The target is large ribosomal subunit protein bL25 from Campylobacterales, and the sequence here may be just one domain of it. The site is a broad surface of strands, bordered by loops and helical segments, that mixes hydrophobic and polar side chains.

Target sequence: MLEGQVRAKLSKSERKTLRKEGYLLANLYGHNVPNVYATFHTNDFIRFLKHKPTLDFQVKVGEKAYQVVVQNYQKDPVSNALMHVDLLVLNTGAVSKFHVPVKVHGTPVGLKNKGILMISKSRVQVACKPEDLISSFELDVSSLDVGDVILVRDLKVPASVKILENPNNAVVGVIKAK

The starting design is a 70-residue helical minibinder: MDEELFNELEFDFAFEFSPVTALYKIIQLVMEENGDPEVLKEMFDYVKENYDMDPEELEDYKEIKRAFMQ

Structure prediction before any mutation:
Amino acid sequence: MLEGQVRAKLSKSERKTLRKEGYLLANLYGHNVPNVYATFHTNDFIRFLKHKPTLDFQVKVGEKAYQVVVQNYQKDPVSNALMHVDLLVLNTGAVSKFHVPVKVHGTPVGLKNKGILMISKSRVQVACKPEDLISSFELDVSSLDVGDVILVRDLKVPASVKILENPNNAVVGVIKAK
Amino acid sequence: MDEELFNELEFDFAFEFSPVTALYKIIQLVMEENGDPEVLKEMFDYVKENYDMDPEELEDYKEIKRAFMQ
């Protein structure tokens, strides 16, 4: 379980100081949940995300535990440092929008024909209740040759999940390498 | 290793990618620049050292590595 601390609303200079000291600012929010201002150690947050098994995860902020997803984040445009995350607290029964990652399996036949796999969408936006949330779109690319593509319309979801992307958009494809 | 490429991948790997998906994204990014084999090697080693791979993922890793690390 990832641990964070409750924080007060901070001035601009206080936020800059905390980020310089290696802290990530966070905001927890959700249906029937008052906003919670939090901090996490930036490196601990990233390390935890690296090893979590599902899209959603549990955080302890103060004395309370929350089941959350990263709904939005902000990076510094110059340094690319992670500055802030918005954590949506999951609430059973409330439809929300989520960005579900694409995970590929296999090795395309097109690699033998000097192709490379292009990932055009690393995440796909869906609408569903948290209890119906899938952790990833699992795509087997082993049959793909140069020129082949998997489209959004080719993705399979339970009836309880609605894909919010253009069905004609490519998700992954194999193109010839230069 | 290019620090901009590393910083971009570190959070995205943590947030969005399996090890195999990360390898394909790395290849895409490196080949779009210049296809530097030393950069590819460093990124393959990074994924191997920092992610747990199940047997199927490890087999994919080996096949992908063989295709690009000749």

All structures and binding changes here are computed, not measured.

## Trial 1: E16I

Predicted binding by the E16I variant falls far short of the starting design's. At the end of the binder's first helix, E16 hydrogen-bonds to target S122 and forms a salt bridge with target R123. Isoleucine can do neither, and the variant has no reliable bound structure. A purely hydrophobic side chain probably suits this polar spot poorly, and E16 stays.

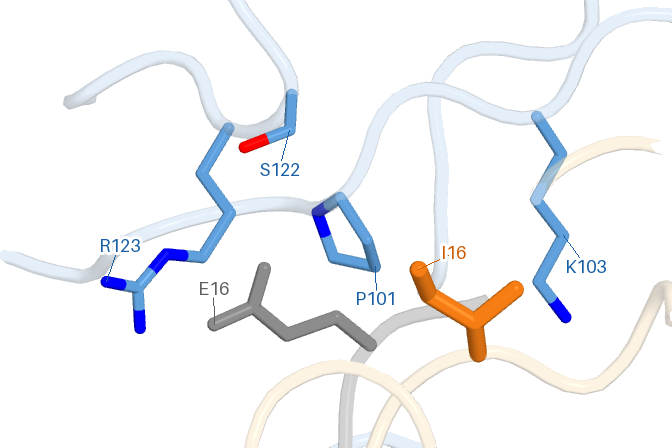
E16I near target P101, K103, S122 and R123, with the old side chain in gray, the new one in orange and target residues in blue. Throughout, dashed lines are the polar contacts of just the one model drawn; the text follows the consensus of the predictions, so the two can differ.

## Trial 2: Y51A

With Y51A, the binder is expected to hold the target far less avidly. Y51 sits in a binder loop and rests against target K50, and with alanine there the complex cannot be placed with confidence. The ring may matter for that contact, for the binder's own fold, or both. The starting design stands.

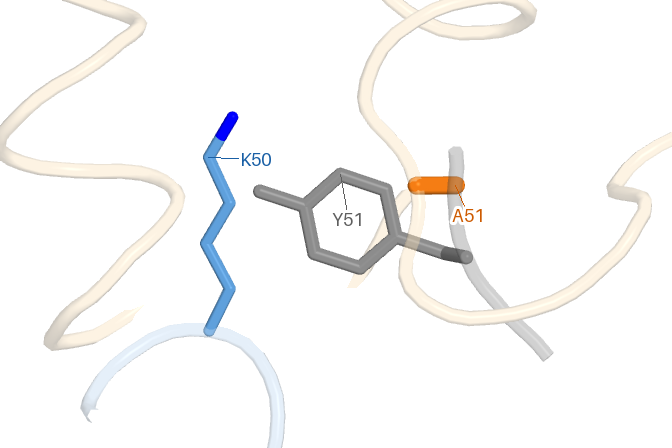
Y51A beside target K50.

## Trial 3: F13Y

By the model's reckoning, the F13Y variant is a stronger binder than the starting design. F13, in helix 1, has no consistent partner on the target, whereas Y13 lies against target K50. Tyrosine plausibly suits a lysine, offering a ring for its methylenes and a polar edge for its charged tip.

Further along the helix, binder E4 and N7 gain hydrogen bonds to target N80 and S79, respectively, which may also help. Binder F15 loses its contact with target R123, and E16 its hydrogen bond to target S122. F13Y is carried forward.

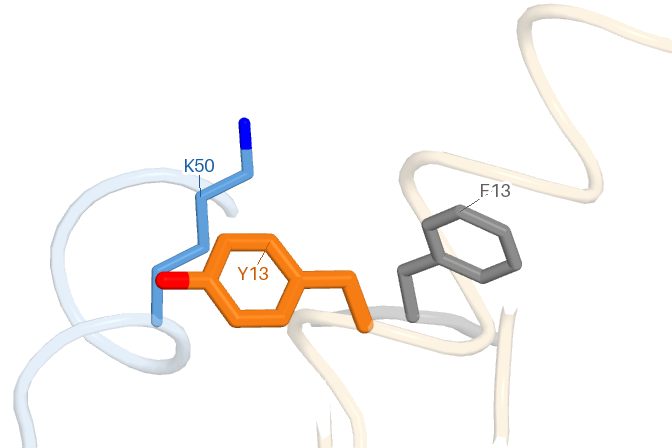
F13Y beside target K50.

## Trial 4: Y24H

Introduce Y24H and you get no real shift in predicted binding. Y24, in helix 2, touches target V104, P108 and L117 and hydrogen-bonds to the backbone of target G106. The smaller histidine keeps only L117. Meanwhile, binder D60 gains a hydrogen bond to target T107 and binder I64 meets target L111, which may offset the loss. Y24 stays.

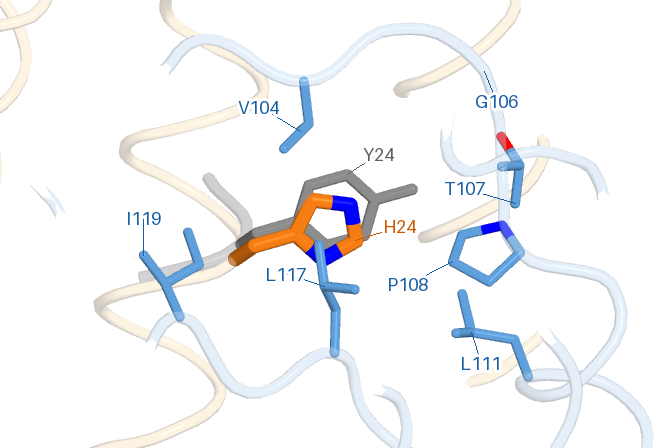
Y24H among target V104, G106, P108 and L117.

## Trial 5: Y13E

One would expect the Y13E variant to bind far more weakly than the best design so far. Glutamate might seem a natural partner for target K50, which Y13 leans on, but no dependable binding arrangement emerges. Since both phenylalanine and tyrosine support a complex, an aromatic ring seems to matter more here than an opposite charge. Y13 stays.

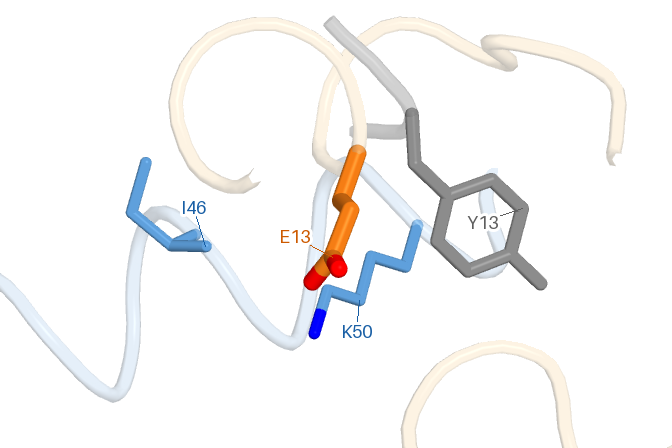
Y13E, with the variant laid onto the earlier design's pose, near target I46 and K50.

## Trial 6: Q28Y

With Q28Y, modelled binding improves over the best design so far. Q28, in helix 2, contacts target M118, while tyrosine covers both I116 and M118. A broad ring is probably a better match than an amide for these hydrophobic strand residues. Elsewhere, binder F15 picks up target L82, while binder T21 and I64 stop packing against target V104 and T107, respectively. Q28Y is kept.

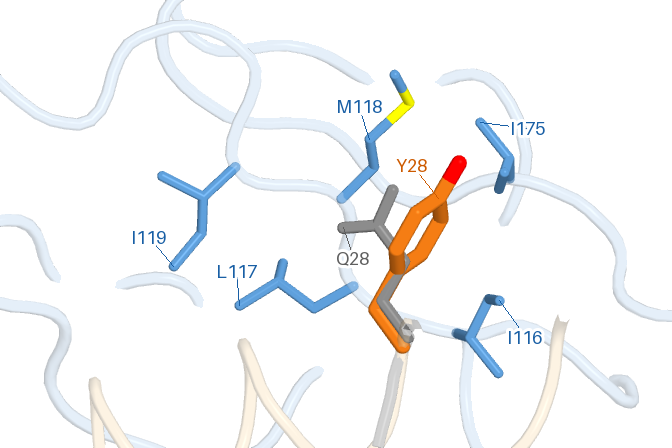
Q28Y by target I116, M118, I119 and I175.

## Trial 7: A67R

Computed binding by the A67R variant trails the best design so far by a wide margin. A67, in helix 4, sits against target L111, and the arginine variant yields no trustworthy complex. A long, charged side chain likely fits badly where a methyl group meets a leucine, and nearby target lysines could add repulsion. A67 stays.

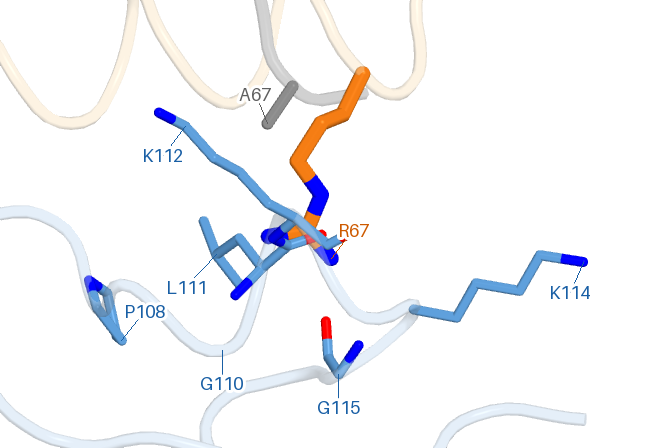
A67R, with the variant laid onto the earlier design's pose, near target L111, K112 and K114.

## Trial 8: S18Y

With S18Y, the binder is predicted to grip the target much less avidly. Position 18, in the loop after helix 1, contacts target K103 with either side chain, so the local contact does not explain the drop.

The bulkier residue may instead shift how the binder sits. Helix 1 loses contacts from N7, E8 and A14 to target A81, N80 and I46, respectively, although binder Y28 gains target I175 and binder Y51 gains target K50. S18 stays.

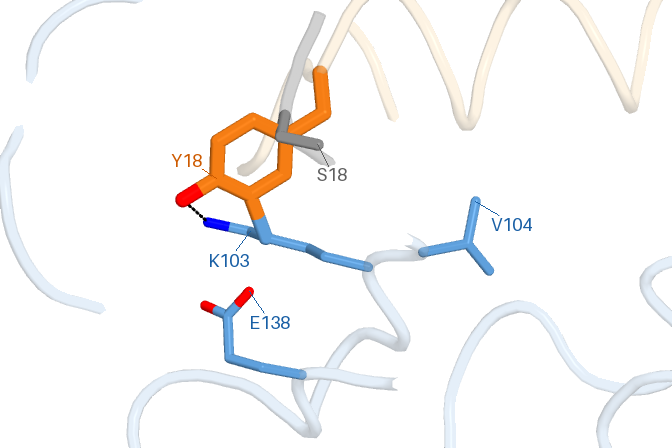
S18Y near target K103, V104 and E138.

## Trial 9: F11G

The F11G variant is modelled as a weaker binder than the best design so far. From helix 1, F11 nestles against target Y73, K75 and L82, whereas glycine only grazes K75. Removing the ring presumably leaves that patch uncovered, and glycine may also loosen the helix. F11 stays.

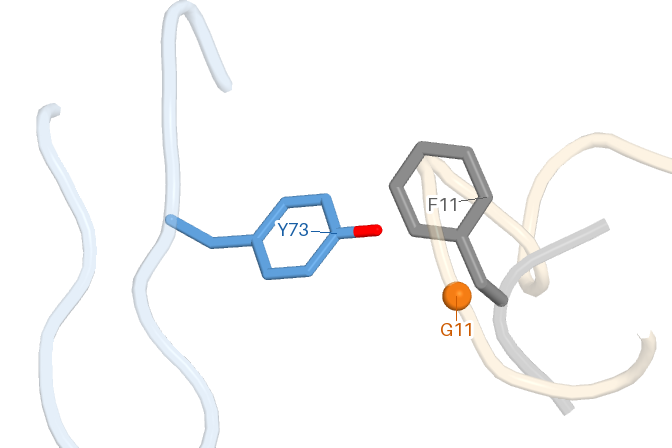
F11G, with the old binder laid onto the new pose, beside target Y73.

## Trial 10: F17G

Introduce F17G and the prediction is an improvement in binding. In the loop after helix 1, F17 rests on target P101. Glycine merely brushes target K103, and neighbouring binder S18 loses its own contact with that lysine. The contacts do not explain the gain, though glycine may let the loop turn more comfortably between the helices. F17G is carried forward.

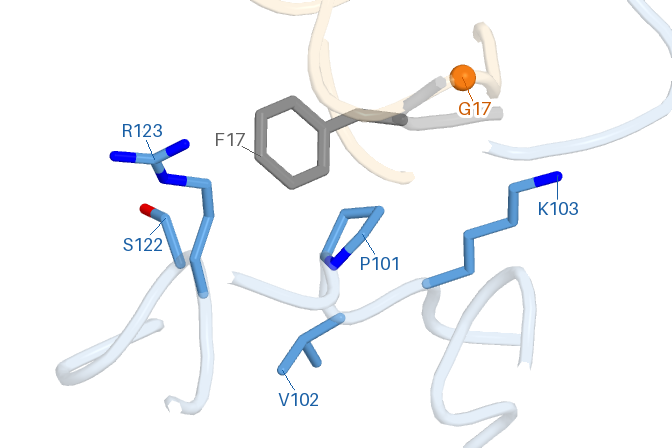
F17G near target P101, V102 and K103.

## Trial 11: E16T

One would expect the E16T variant to bind more tightly than the best design so far. By now, E16 has lost its original salt bridge and only skims target P101, V102, S122 and R123. Threonine makes similarly light contact with target P101, V102 and K103. Binder A14 gains target L49 and binder S18 regains target K103, while E4's packing and E8's hydrogen bond with target N80 disappear.

Why the contrast with E16I? Glutamate probably contributes less in this background, and threonine is smaller than isoleucine and still polar. The two trials cannot separate those explanations. E16T is kept.

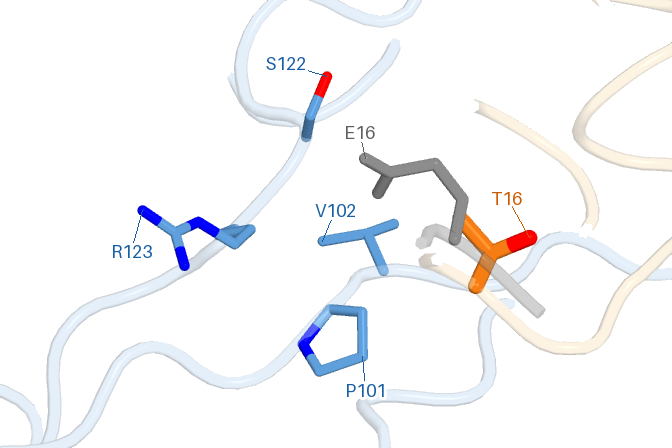
E16T near target P101, V102, S122 and R123.

## Trial 12: E8S

With E8S, computed binding deteriorates sharply against the best design so far. E8, in helix 1, forms a salt bridge with target K75. Serine instead hydrogen-bonds to that lysine and to the backbone of target N80, and other new contacts include a salt bridge from binder D12 to target K75.

However, binder E3, E4 and N7 lose contacts with the target loop at S79 and N80. E8 may therefore help position the start of the helix in a way the replacement contacts cannot. E8 stays.

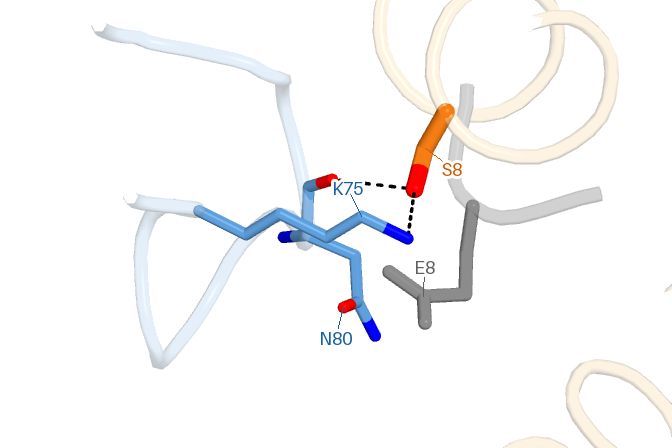
E8S beside target K75 and N80.

## Trial 13: F15M

Predicted binding by the F15M variant resembles that of the best design so far. F15, in helix 1, fits against target L49, V70, Y73 and L82. Methionine keeps V70 and Y73 and reaches target R123. A sizeable, flexible hydrophobic side chain apparently serves about as well as the ring. With no clear gain, F15 stays.

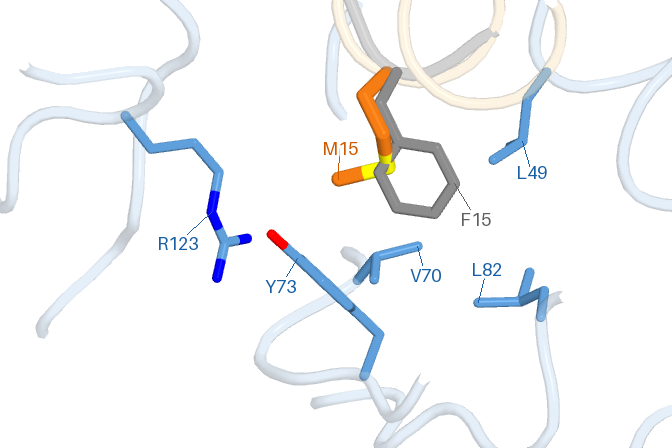
F15M among target L49, V70, Y73, L82 and R123.

## Trial 14: E4R

With E4R, the binder is expected to bind much as before. Near the start of helix 1, both residues touch target S79 and hydrogen-bond through their backbone to target N80, and arginine also packs against that asparagine. The charge reversal is probably tolerated because the hydrogen bond does not use the side chain. E4 stays.

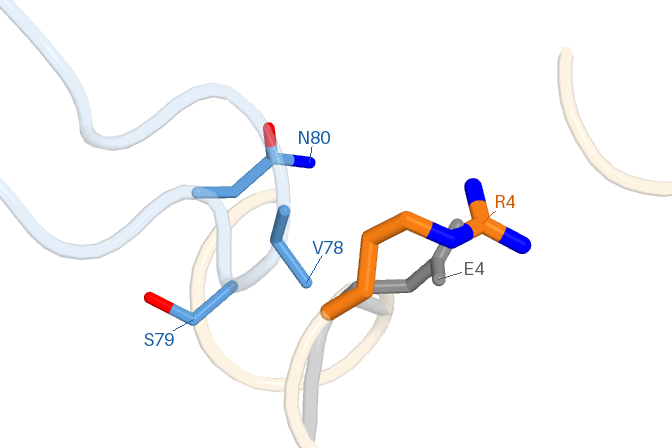
E4R beside target V78, S79 and N80.

## Trial 15: M69L

By the model's reckoning, the M69L variant binds about as well as the best design so far. Neither side chain makes lasting contact with the target from this end of helix 4, which likely explains the indifference. Binder E4 gains packing against target N80 and binder D60 a hydrogen bond to target T107, without evident benefit. M69 stays.

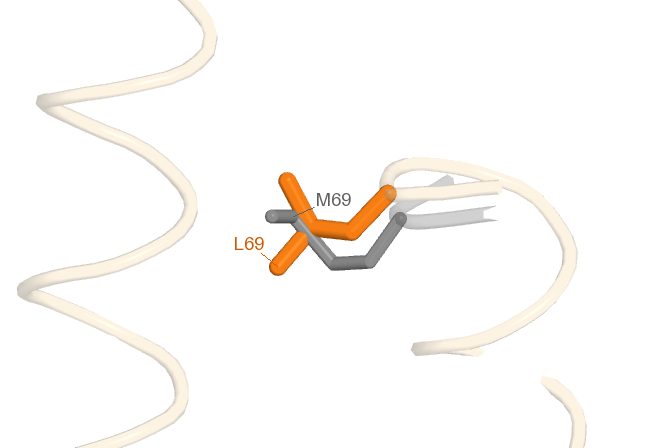
M69L, with no target residue close enough to be drawn.

## The resulting design

The best design overall carries F13Y, E16T, F17G and Q28Y. It is predicted to bind far better than the start, and its interface is modelled with confidence.

Final sequence: MDEELFNELEFDYAFTGSPVTALYKIIYLVMEENGDPEVLKEMFDYVKENYDMDPEELEDYKEIKRAFMQ

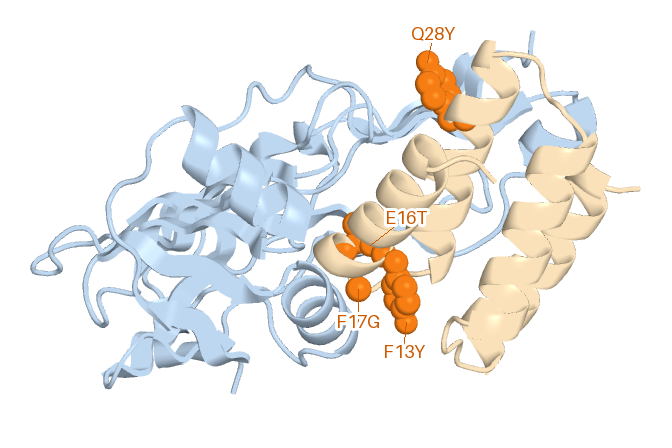
The whole final complex, with the target in pale blue, the binder in pale orange and the side chains that differ from the start as orange spheres.

## What this target wants from a binder

Along binder helix 1, the predictions favor a hydrophobic face with polar support. That means a ring at 11 against target Y73, K75 and L82, phenylalanine or methionine at 15 against target V70 and Y73, and tyrosine at 13 against target K50. Glutamate at 8 pairs with target K75, while binder E4 and N7 hydrogen-bond to the adjacent target loop.

On helix 2, they favor tyrosine at 28 over target I116 and M118, and accept tyrosine or histidine at 24. Between these helices, the small residues T16, G17 and S18 fare best, though threonine is tested only after the original salt bridge has gone. On helix 4, alanine at 67 suits target L111.

The predictions argue against stripping the ring from binder position 11, 13 or 51, swapping E8 for serine, or placing isoleucine at 16, tyrosine at 18 or arginine at 67. Binder positions 4 and 69 look more forgiving, at least for the substitutions tried.